The surface this binder covers lies on FliS, a flagellar secretion chaperone from Betaproteobacteria; the sequence shown may be one domain of it. FliS proteins hold flagellin in the cell until it is exported. The binder is a 72-residue minibinder with three helices.

Target sequence: MFARASANAYAQVGVQTGAMSASPHKLIAMLYDGARAAIARAKFHLEGGNVIERGNAISKAIDIIDNGLRAVLDHEVGGEISANLESLYEYMVRRLMLANLRSDAALLAEVDTLLESLASAWAQIDDTAADRQPALQDN

Starting binder: SSRSEKAKQLLKALLEIVSEYLNDDDSDDPEERRKRKKQLRKQLREIEENFSGFEDDPEFQKYIKIAKKLLA

This is the structural model for those sequences.
Amino acid sequence: MFARASANAYAQVGVQTGAMSASPHKLIAMLYDGARAAIARAKFHLEGGNVIERGNAISKAIDIIDNGLRAVLDHEVGGEISANLESLYEYMVRRLMLANLRSDAALLAEVDTLLESLASAWAQIDDTAADRQPALQDN
Amino acid sequence: SSRSEKAKQLLKALLEIVSEYLNDDDSDDPEERRKRKKQLRKQLREIEENFSGFEDDPEFQKYIKIAKKLLA
């Protein structure tokens, strides 16, 4: 399940035990939401012709992705999933740089869609802790 | 317990710093953005000093590490 794989990628941040585990999960959720908000602002500035503000918003999104989401990946616990996420974050940063260079709203939308998918999967982990109920099986 | 309540208060303060960082004004000039980031780094150091009372809670240290990277 993608949600469980995402939890492994951030094992050094998110632990689903006791009262404190929900708090680490919130920080990662805030980073996803913050990056998406910065992209939304970049789109607004692009549509308004505000080149400097667009660049500032794009730079904020890149900073959140590179220095937040990517920087705390746990490659020892997450293994291949952490490597795949790191590659995806690198891709997102390249698309954001290109969006700024070309004033290309479609590239902003592409990155926002990817972040939405990751944020949704991360949110599902809050309700499906690893120890929650192991009995579910495919039949 | 007062330890559990103190931990919640420190975490809340840390998350507010991160929230303030995430909500930058795109129209601010570079000097204003630098001043705000520097102020947030100072606030983070104050929180980090109070986290020393939780000794080796690895989850709090992970939060601090992330916030320090974001504000670097």

The covered surface is mostly helical, with a short loop at S21, A22 and S23. Its middle is apolar: target residues L27, M30, L31, I64, A71 and V72. Around this lie charged and polar groups, notably R41, H45, K60 and D63.

In the starting design, binder residues L15, V18 and L22 on helix 1 lay against M30, the first two also touching L27 and the third I64. Y21 and D24 met K60, and D26, in the loop after helix 1, paired with R41. On helix 3, Y63 and I66 reached L27, while K62 lay near Q12 and V13. All structures here are models, and every verdict on binding rests on a computed prediction of the interface, not on a measurement.

## Mutant 1: S4→A, L22→F, S27→G

These edits touched the start of helix 1 (S4), its target-facing side (L22) and the following loop (S27). The mutant far underperformed the starting design in silico. L22 had rested on M30 and I64, S4 had no lasting contact, and S27 only grazed E53. The model could not place the mutant reliably, so its contacts cannot explain the result, and none of the three edits can be singled out.

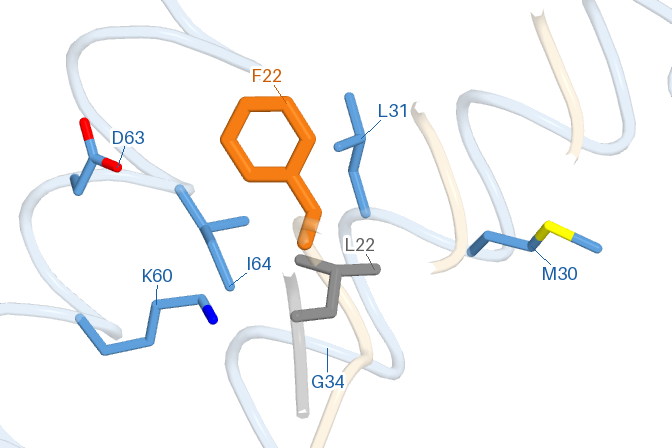
L22→F in close-up, with the old side chain gray, the new one orange and target residues including M30, L31 and I64 blue. Here and below, any dashes link polar atoms that lie close in one sampled model; the text follows the consensus of the predictions, so the two can differ.

## Mutant 2: L22→A, D24→E, F60→L

Here the edits fell on helix 1 (L22), the loop after it (D24) and helix 3 (F60). In silico, the starting design outperformed this mutant by a wide margin. Before the edits, L22 covered M30 and I64, D24 formed a salt bridge with K60, and F60 had no steady contact. No dependable pose came back. Alanine's small side chain probably left the apolar patch under-filled, though the edits were not tested apart.

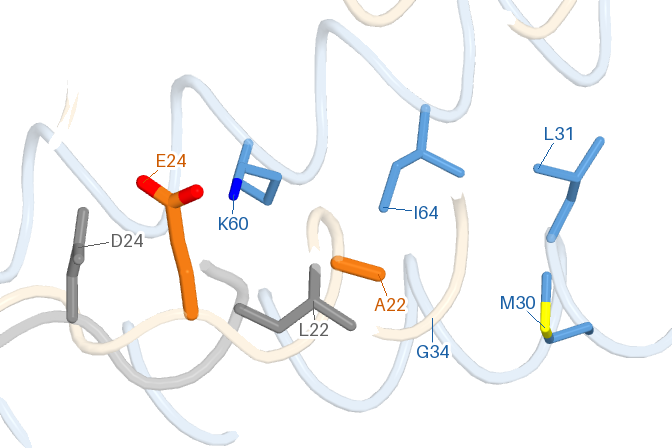
L22→A and D24→E in close-up, near target residues M30, I64 and K60.

## Mutant 3: V18→I, L22→F, K62→L, Y63→F

Two edits sat on helix 1 and two on helix 3. The mutant outperformed the starting design in silico and became the best design so far. F22 kept M30 and I64 and added L31 and G34. L62 exchanged K62's contacts with Q12 and V13, including a side-chain H-bond to the backbone of Q12, for contacts with P24, L27, V72 and H75. F63 gave up Y63's H-bond to the backbone of S23 but added A22, while I18 touched L27 and M30 only lightly. The pose also shifted. Larger or less polar side chains probably suited this largely apolar surface, but the gain belongs to the set.

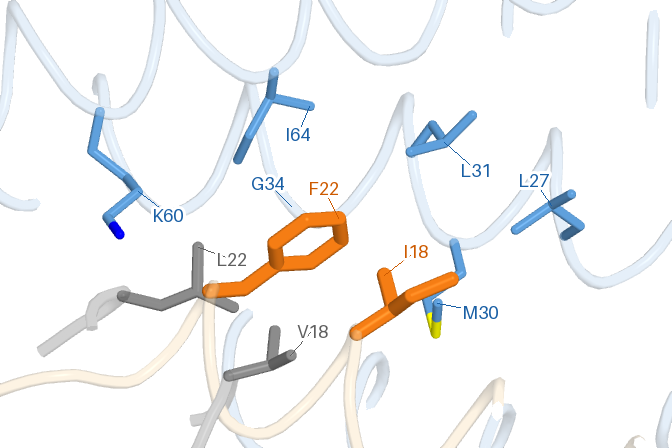
L22→F and V18→I in close-up, near target residues L27, M30, L31 and I64.

## Mutant 4: E16→D, R33→N, F63→Y

These edits changed one residue on each helix. The mutant far underperformed the best design so far in silico. F63 had touched A22, S23, P24 and L27; Y63 kept only L27 and did not recover the H-bond to S23 seen in the starting design. R33's light contact with N56 disappeared, and residue 16 had no steady contact either way. The tyrosine's extra polar group may have fitted poorly here, but the other edits could have contributed.

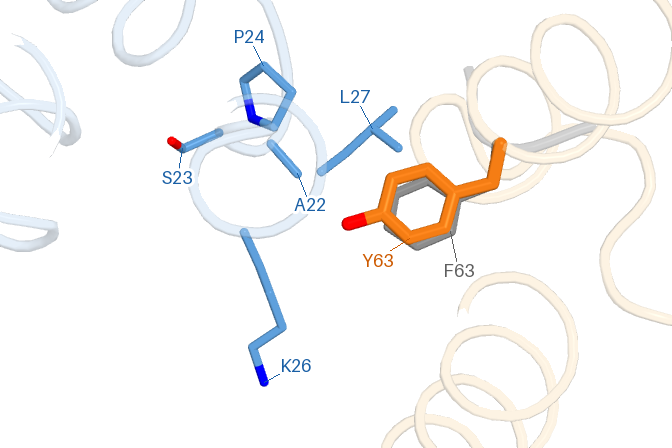
F63→Y in close-up, near target residues A22, S23, P24 and L27.

## Mutant 5: L11→F, L15→Y, S19→A, Y21→H

All four edits lay on helix 1, and the mutant underperformed the best design so far in silico, plainly though not drastically. F11 gained firmer contact with A22. L15 had covered A22, L27 and M30, whereas Y15 kept only M30. H21 retained H-bonds to K60 and D63 but lost Y21's packing against both, and residue 19 changed little. Tyrosine's polarity at position 15 may have suited the apolar patch less well than leucine.

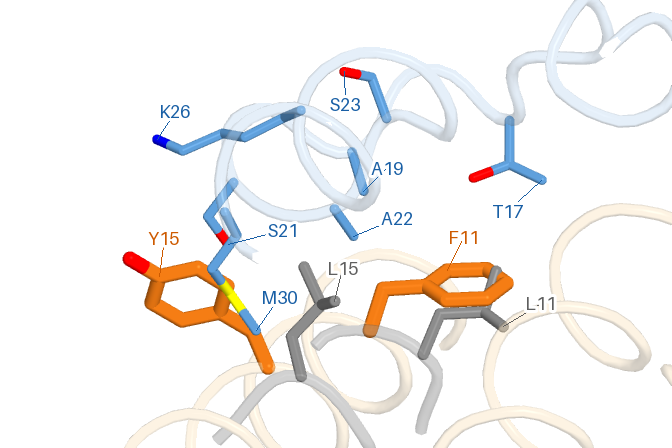
L15→Y and L11→F in close-up, near target residues A22, S23 and M30.

## Mutant 6: D24→W, D26→N, I66→Y

Two of these edits were in the loop after helix 1 and the third was on helix 3. In silico the mutant fell far below the best design so far. D24 had held a salt bridge with K60. D26 had held one with R41, along with H-bonds to H45 and, through its own backbone, N56. I66 had covered L27, A71 and V72. The mutant's pose was unreliable. Removing two negative charges that faced positive target residues is a likely cause, though I66→Y may share the blame.

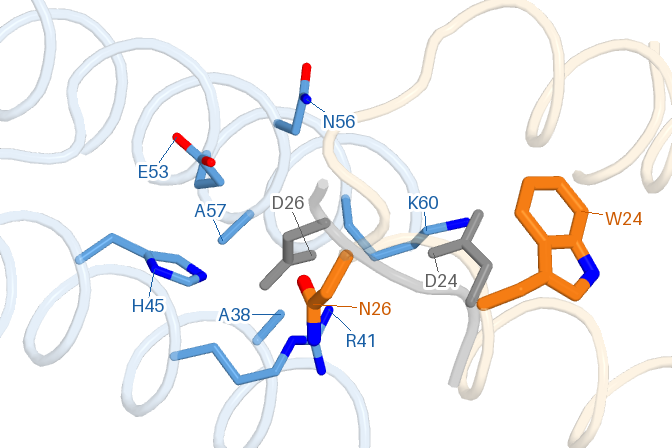
D26→N and D24→W, with the mutant laid onto the earlier design's pose, near target residues R41, H45, N56 and K60.

## Mutant 7: L62→Q, F63→I, K69→R

With all three edits on helix 3, the mutant far underperformed the best design so far in silico. L62's contacts with P24, L27, V72 and H75 gave way to a single one with V13. F63 had touched four residues, and I63 touched only L27. R69 kept N67 and A71 and even added an H-bond to N67. The pose moved as well. Glutamine's polarity probably suited the apolar patch poorly, but the edits at 62 and 63 cannot be separated.

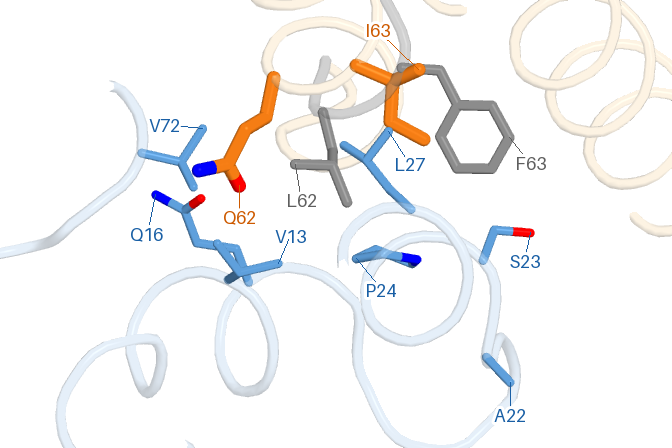
L62→Q and F63→I in close-up, near target residues V13, P24, L27 and V72.

## Mutant 8: F22→L, K65→M, L70→W

The edits changed one residue on helix 1 and two on helix 3. The best design so far outperformed the mutant by far in silico. F22 had filled the space by M30, L31, G34 and I64, K65 had lain against H75, and L70 against D63 and N67. No trustworthy pose emerged. Losing the aromatic ring at 22 may have mattered, but the contacts cannot settle which edit did the harm.

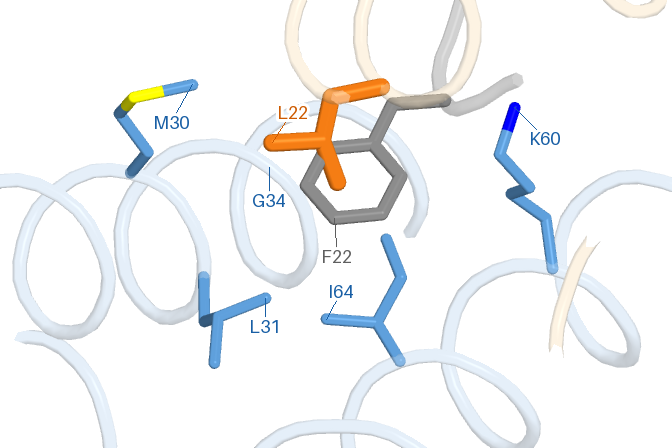
F22→L in close-up, near target residues M30, L31, G34 and I64.

## Mutant 9: K12→M, S19→Q, E20→G, E59→K

Three edits were on helix 1 and one on helix 3. The mutant performed about as well as the best design so far in silico, so that design was kept. M12 settled against M20 and A22, where K12 had only grazed A22, and Q19 made firmer contact with M30. Residue 20 touched nothing steadily before or after. K59 kept E59's contact with P24 despite the reversed charge, perhaps because P24 itself carries no charge.

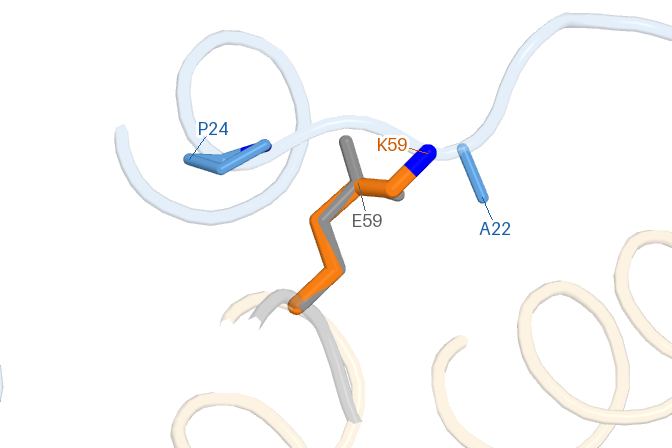
E59→K in close-up, near target residues A22 and P24.

## Mutant 10: L11→W, F22→I, D28→Q, E59→F

These edits covered helix 1, the loop after it and helix 3, and the mutant far underperformed the best design so far in silico. I22 kept M30, G34 and I64 but lost L31. W11 met S23 rather than A22, while residues 28 and 59 kept their old contacts. Elsewhere, L15 lost A22, L62 lost P24 and I66 lost A71. Isoleucine, smaller than phenylalanine and not aromatic, may have filled the patch less well; L11→W is also a candidate.

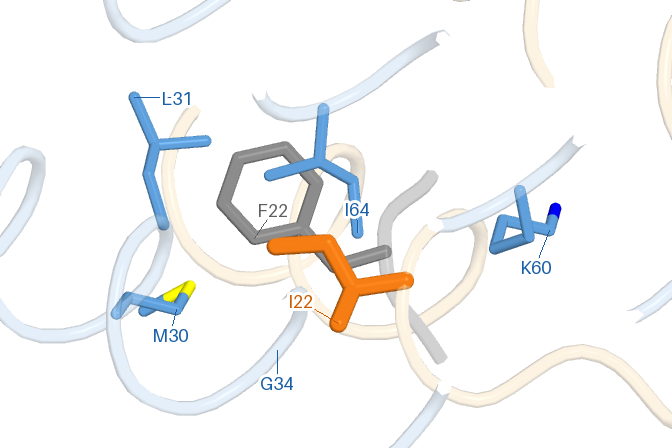
F22→I in close-up, near target residues M30, L31, G34 and I64.

## Mutant 11: S19→Q, D24→I, L62→E

The edits lay on helix 1, in the following loop and on helix 3. In silico the mutant underperformed the best design so far by a plain margin. Q19 gained firmer contact with M30. I24 lost the salt bridge and only grazed K60, while E62 exchanged P24, L27, V72 and H75 for V13. A charged side chain probably suited the apolar patch badly, but the loss of D24's charge came with it.

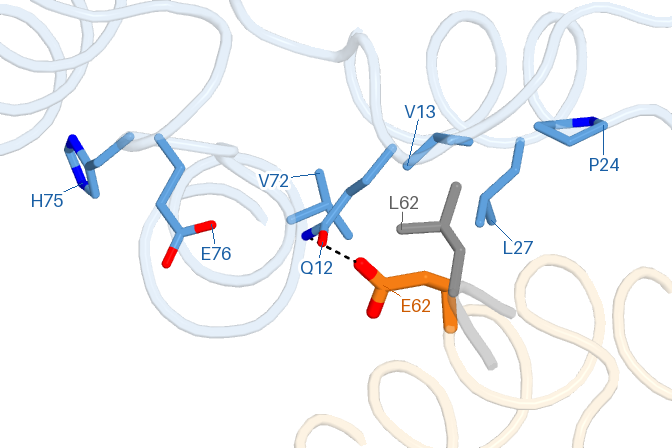
L62→E in close-up, near target residues V13, P24, L27, V72 and H75.

## Mutant 12: S19→D, Q61→F, L62→A, F63→I

One edit was on helix 1 and three were neighbors on helix 3. The mutant far underperformed the best design so far in silico. L62 and F63 had together covered A22, S23, P24, L27, V72 and H75; S19 had only grazed M30, and Q61 had no steady contact. The model found no firm pose. Smaller side chains at 62 and 63 probably covered less of the apolar surface, though the other edits may have added to the loss.

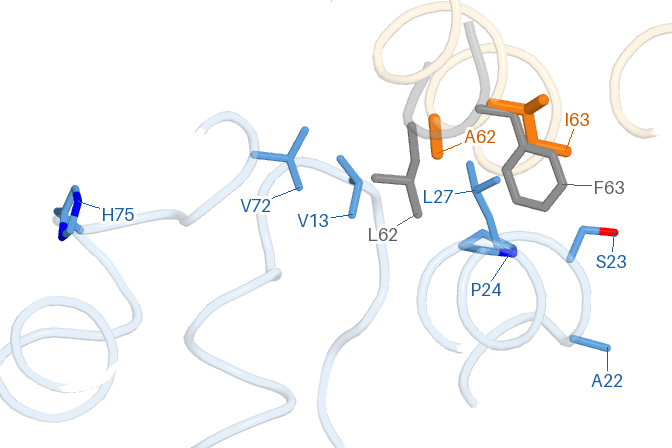
L62→A and F63→I in close-up, near target residues A22, P24, L27 and V72.

## Mutant 13: E16→M, S19→L, D24→N, L62→R

Two edits were on helix 1, one in the loop and one on helix 3. Again the best design so far came out far ahead in silico. The edits replaced D24, the partner of K60, and L62, which had covered P24, L27, V72 and H75. The pose was too uncertain to read. Arginine's positive charge was probably unwelcome against the apolar patch, but D24→N removed a useful charge in the same mutant.

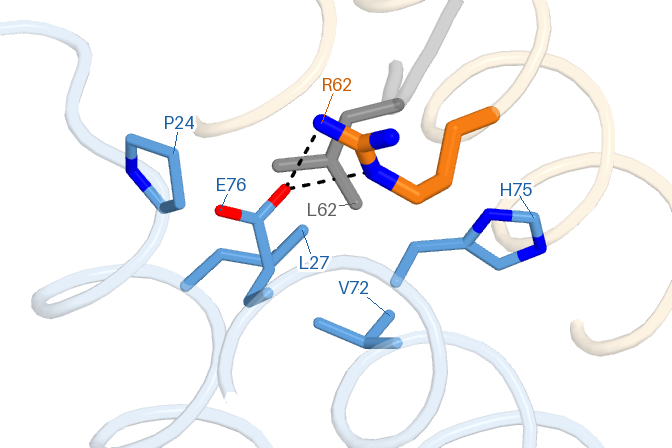
L62→R in close-up, near target residues P24, L27, V72 and H75.

## Mutant 14: L15→I, F22→M, N23→P

All three edits lay on helix 1, and the mutant far underperformed the best design so far in silico. L15 had touched A22, L27 and M30, and F22 had touched M30, L31, G34 and I64; N23 had no steady target contact. No secure pose was predicted. Methionine lacks phenylalanine's aromatic ring, which may have cost contact at 22, but no single edit can be blamed.

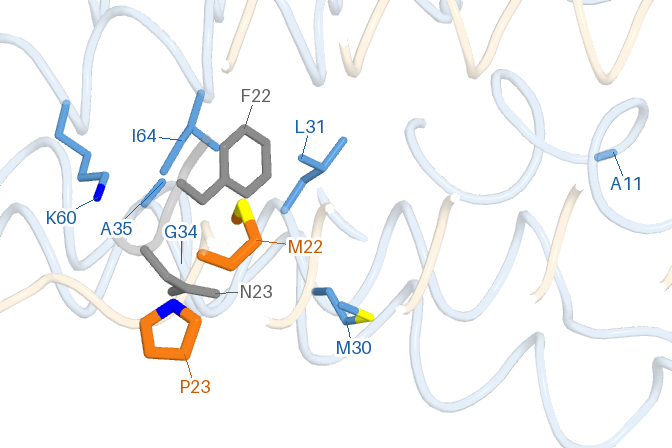
F22→M and N23→P in close-up, near target residues M30, L31, G34 and I64.

## Mutant 15: D26→Y, D28→K, L70→Q

The edits changed two loop residues and one near the end of helix 3. In silico the mutant fell far short of the best design so far. D26 had paired with R41 and H-bonded to H45, D28 had grazed N56, and L70 had touched D63 and N67. The predicted pose could not be trusted. The loss of D26's negative charge beside R41 is the likeliest cause, although it was not tested alone.

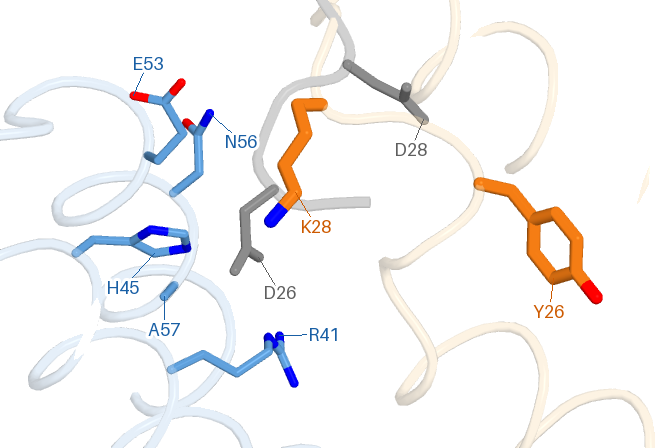
D26→Y and D28→K, with the mutant laid onto the earlier design's pose, near target residues R41, H45, E53 and N56.

## Mutant 16: I18→N, S19→L, K65→Y, K69→Y

Two edits were on helix 1 and two on helix 3. The mutant far underperformed the best design so far in silico. I18 and S19 had made only light contacts around M30, while K65 had met H75 and K69 had met N67 and A71. With no dependable pose, the cause stays open. Asparagine's polarity near L27 and M30 is one possibility.

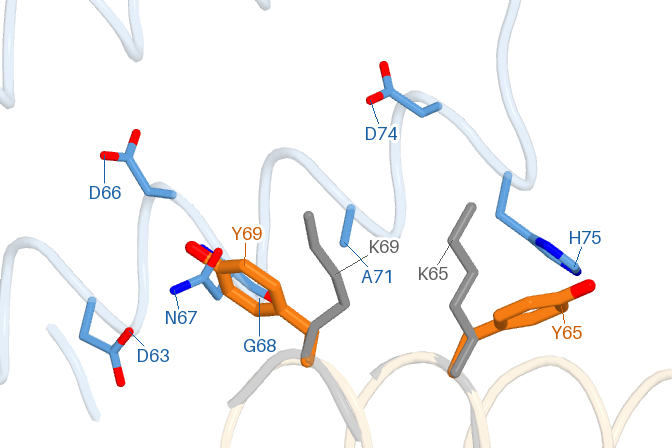
K69→Y and K65→Y, with the mutant laid onto the earlier design's pose, near target residues N67, A71 and H75.

## Mutant 17: K8→N, K12→M, E48→Q

Two edits were on helix 1 and one on helix 2. The mutant outperformed the best design so far in silico and replaced it. K8 had no steady contact, whereas N8 met S21 and its side chain H-bonded to the backbone of A22. M12 touched A22 more firmly than K12 had, and residue 48 had no steady contact before or after. The new polar contact at 8 probably helped: K12→M had also appeared in mutant 9, which showed no gain, though with other edits.

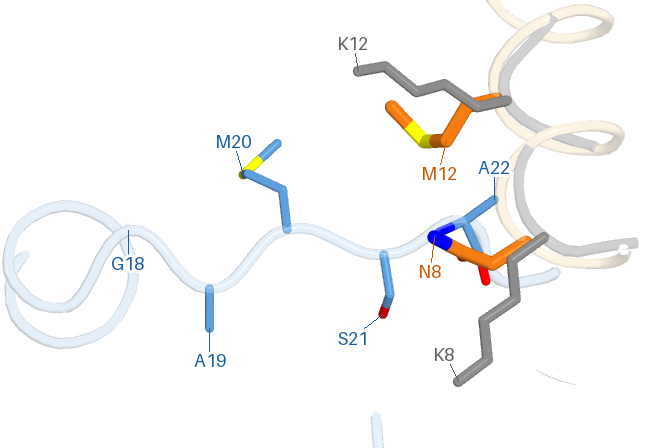
K8→N and K12→M in close-up, near target residues M20, S21 and A22.

## Mutant 18: N8→S, D24→Q, L62→K

The edits fell on helix 1, in the loop and on helix 3. The mutant far underperformed the best design so far in silico, and its pose was different. S8 lost the contacts with S21 and A22. Q24 kept only a backbone H-bond to K60 in place of the salt bridge. K62 held V72, partly through a side-chain H-bond to its backbone, but lost P24, L27 and H75. Lysine's charge probably suited that apolar patch poorly, though all three changes may have counted.

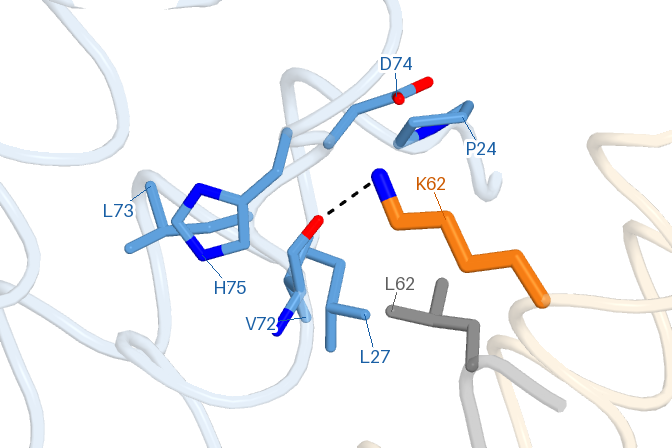
L62→K in close-up, near target residues P24, L27, V72 and H75.

## The best design and what the target wants

The overall best was mutant 17, which far outperformed the starting design in silico. It carried K8→N, K12→M, V18→I, L22→F, E48→Q, K62→L and Y63→F.

Final binder: SSRSEKANQLLMALLEIISEYFNDDDSDDPEERRKRKKQLRKQLREIQENFSGFEDDPEFQLFIKIAKKLLA

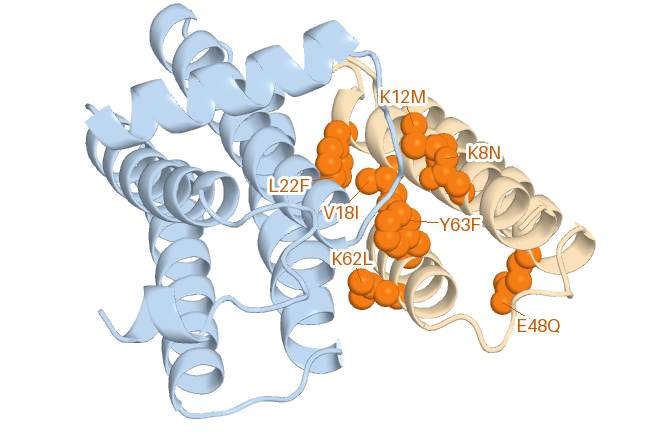
The whole final complex, with the target pale blue, the binder pale orange and the side chains that differ from the start shown as orange spheres.

The predictions favor a binder that fills the apolar middle of this surface and places negative charge beside its positive residues. Nearly every edit was tested in company, so these lessons are tendencies, not proofs.

Position 22 favors phenylalanine, against M30, L31, G34 and I64. Alanine, leucine, isoleucine and methionine all appeared in mutants that did worse, but so did phenylalanine itself in mutant 1, so the ring alone is not enough. Position 62 favors leucine, against P24, L27, V72 and H75; polar, charged or smaller replacements all came with losses. Position 63 favors phenylalanine over tyrosine or isoleucine, and position 15 favors leucine over tyrosine or isoleucine.

Aspartate is favored at 24, facing K60, and at 26, facing R41 and H45. Every mutant that replaced either one did worse, including the one with glutamate at 24, so matching the charge may not suffice. Asparagine at 8 offers a useful polar contact with the S21–A22 loop. Position 59 looks more forgiving, since lysine there came with no predicted loss.

What to avoid, then, is polar or charged side chains against the patch around L27 and V72, undersized ones near M30 and I64, and the loss of the aspartates facing K60 and R41.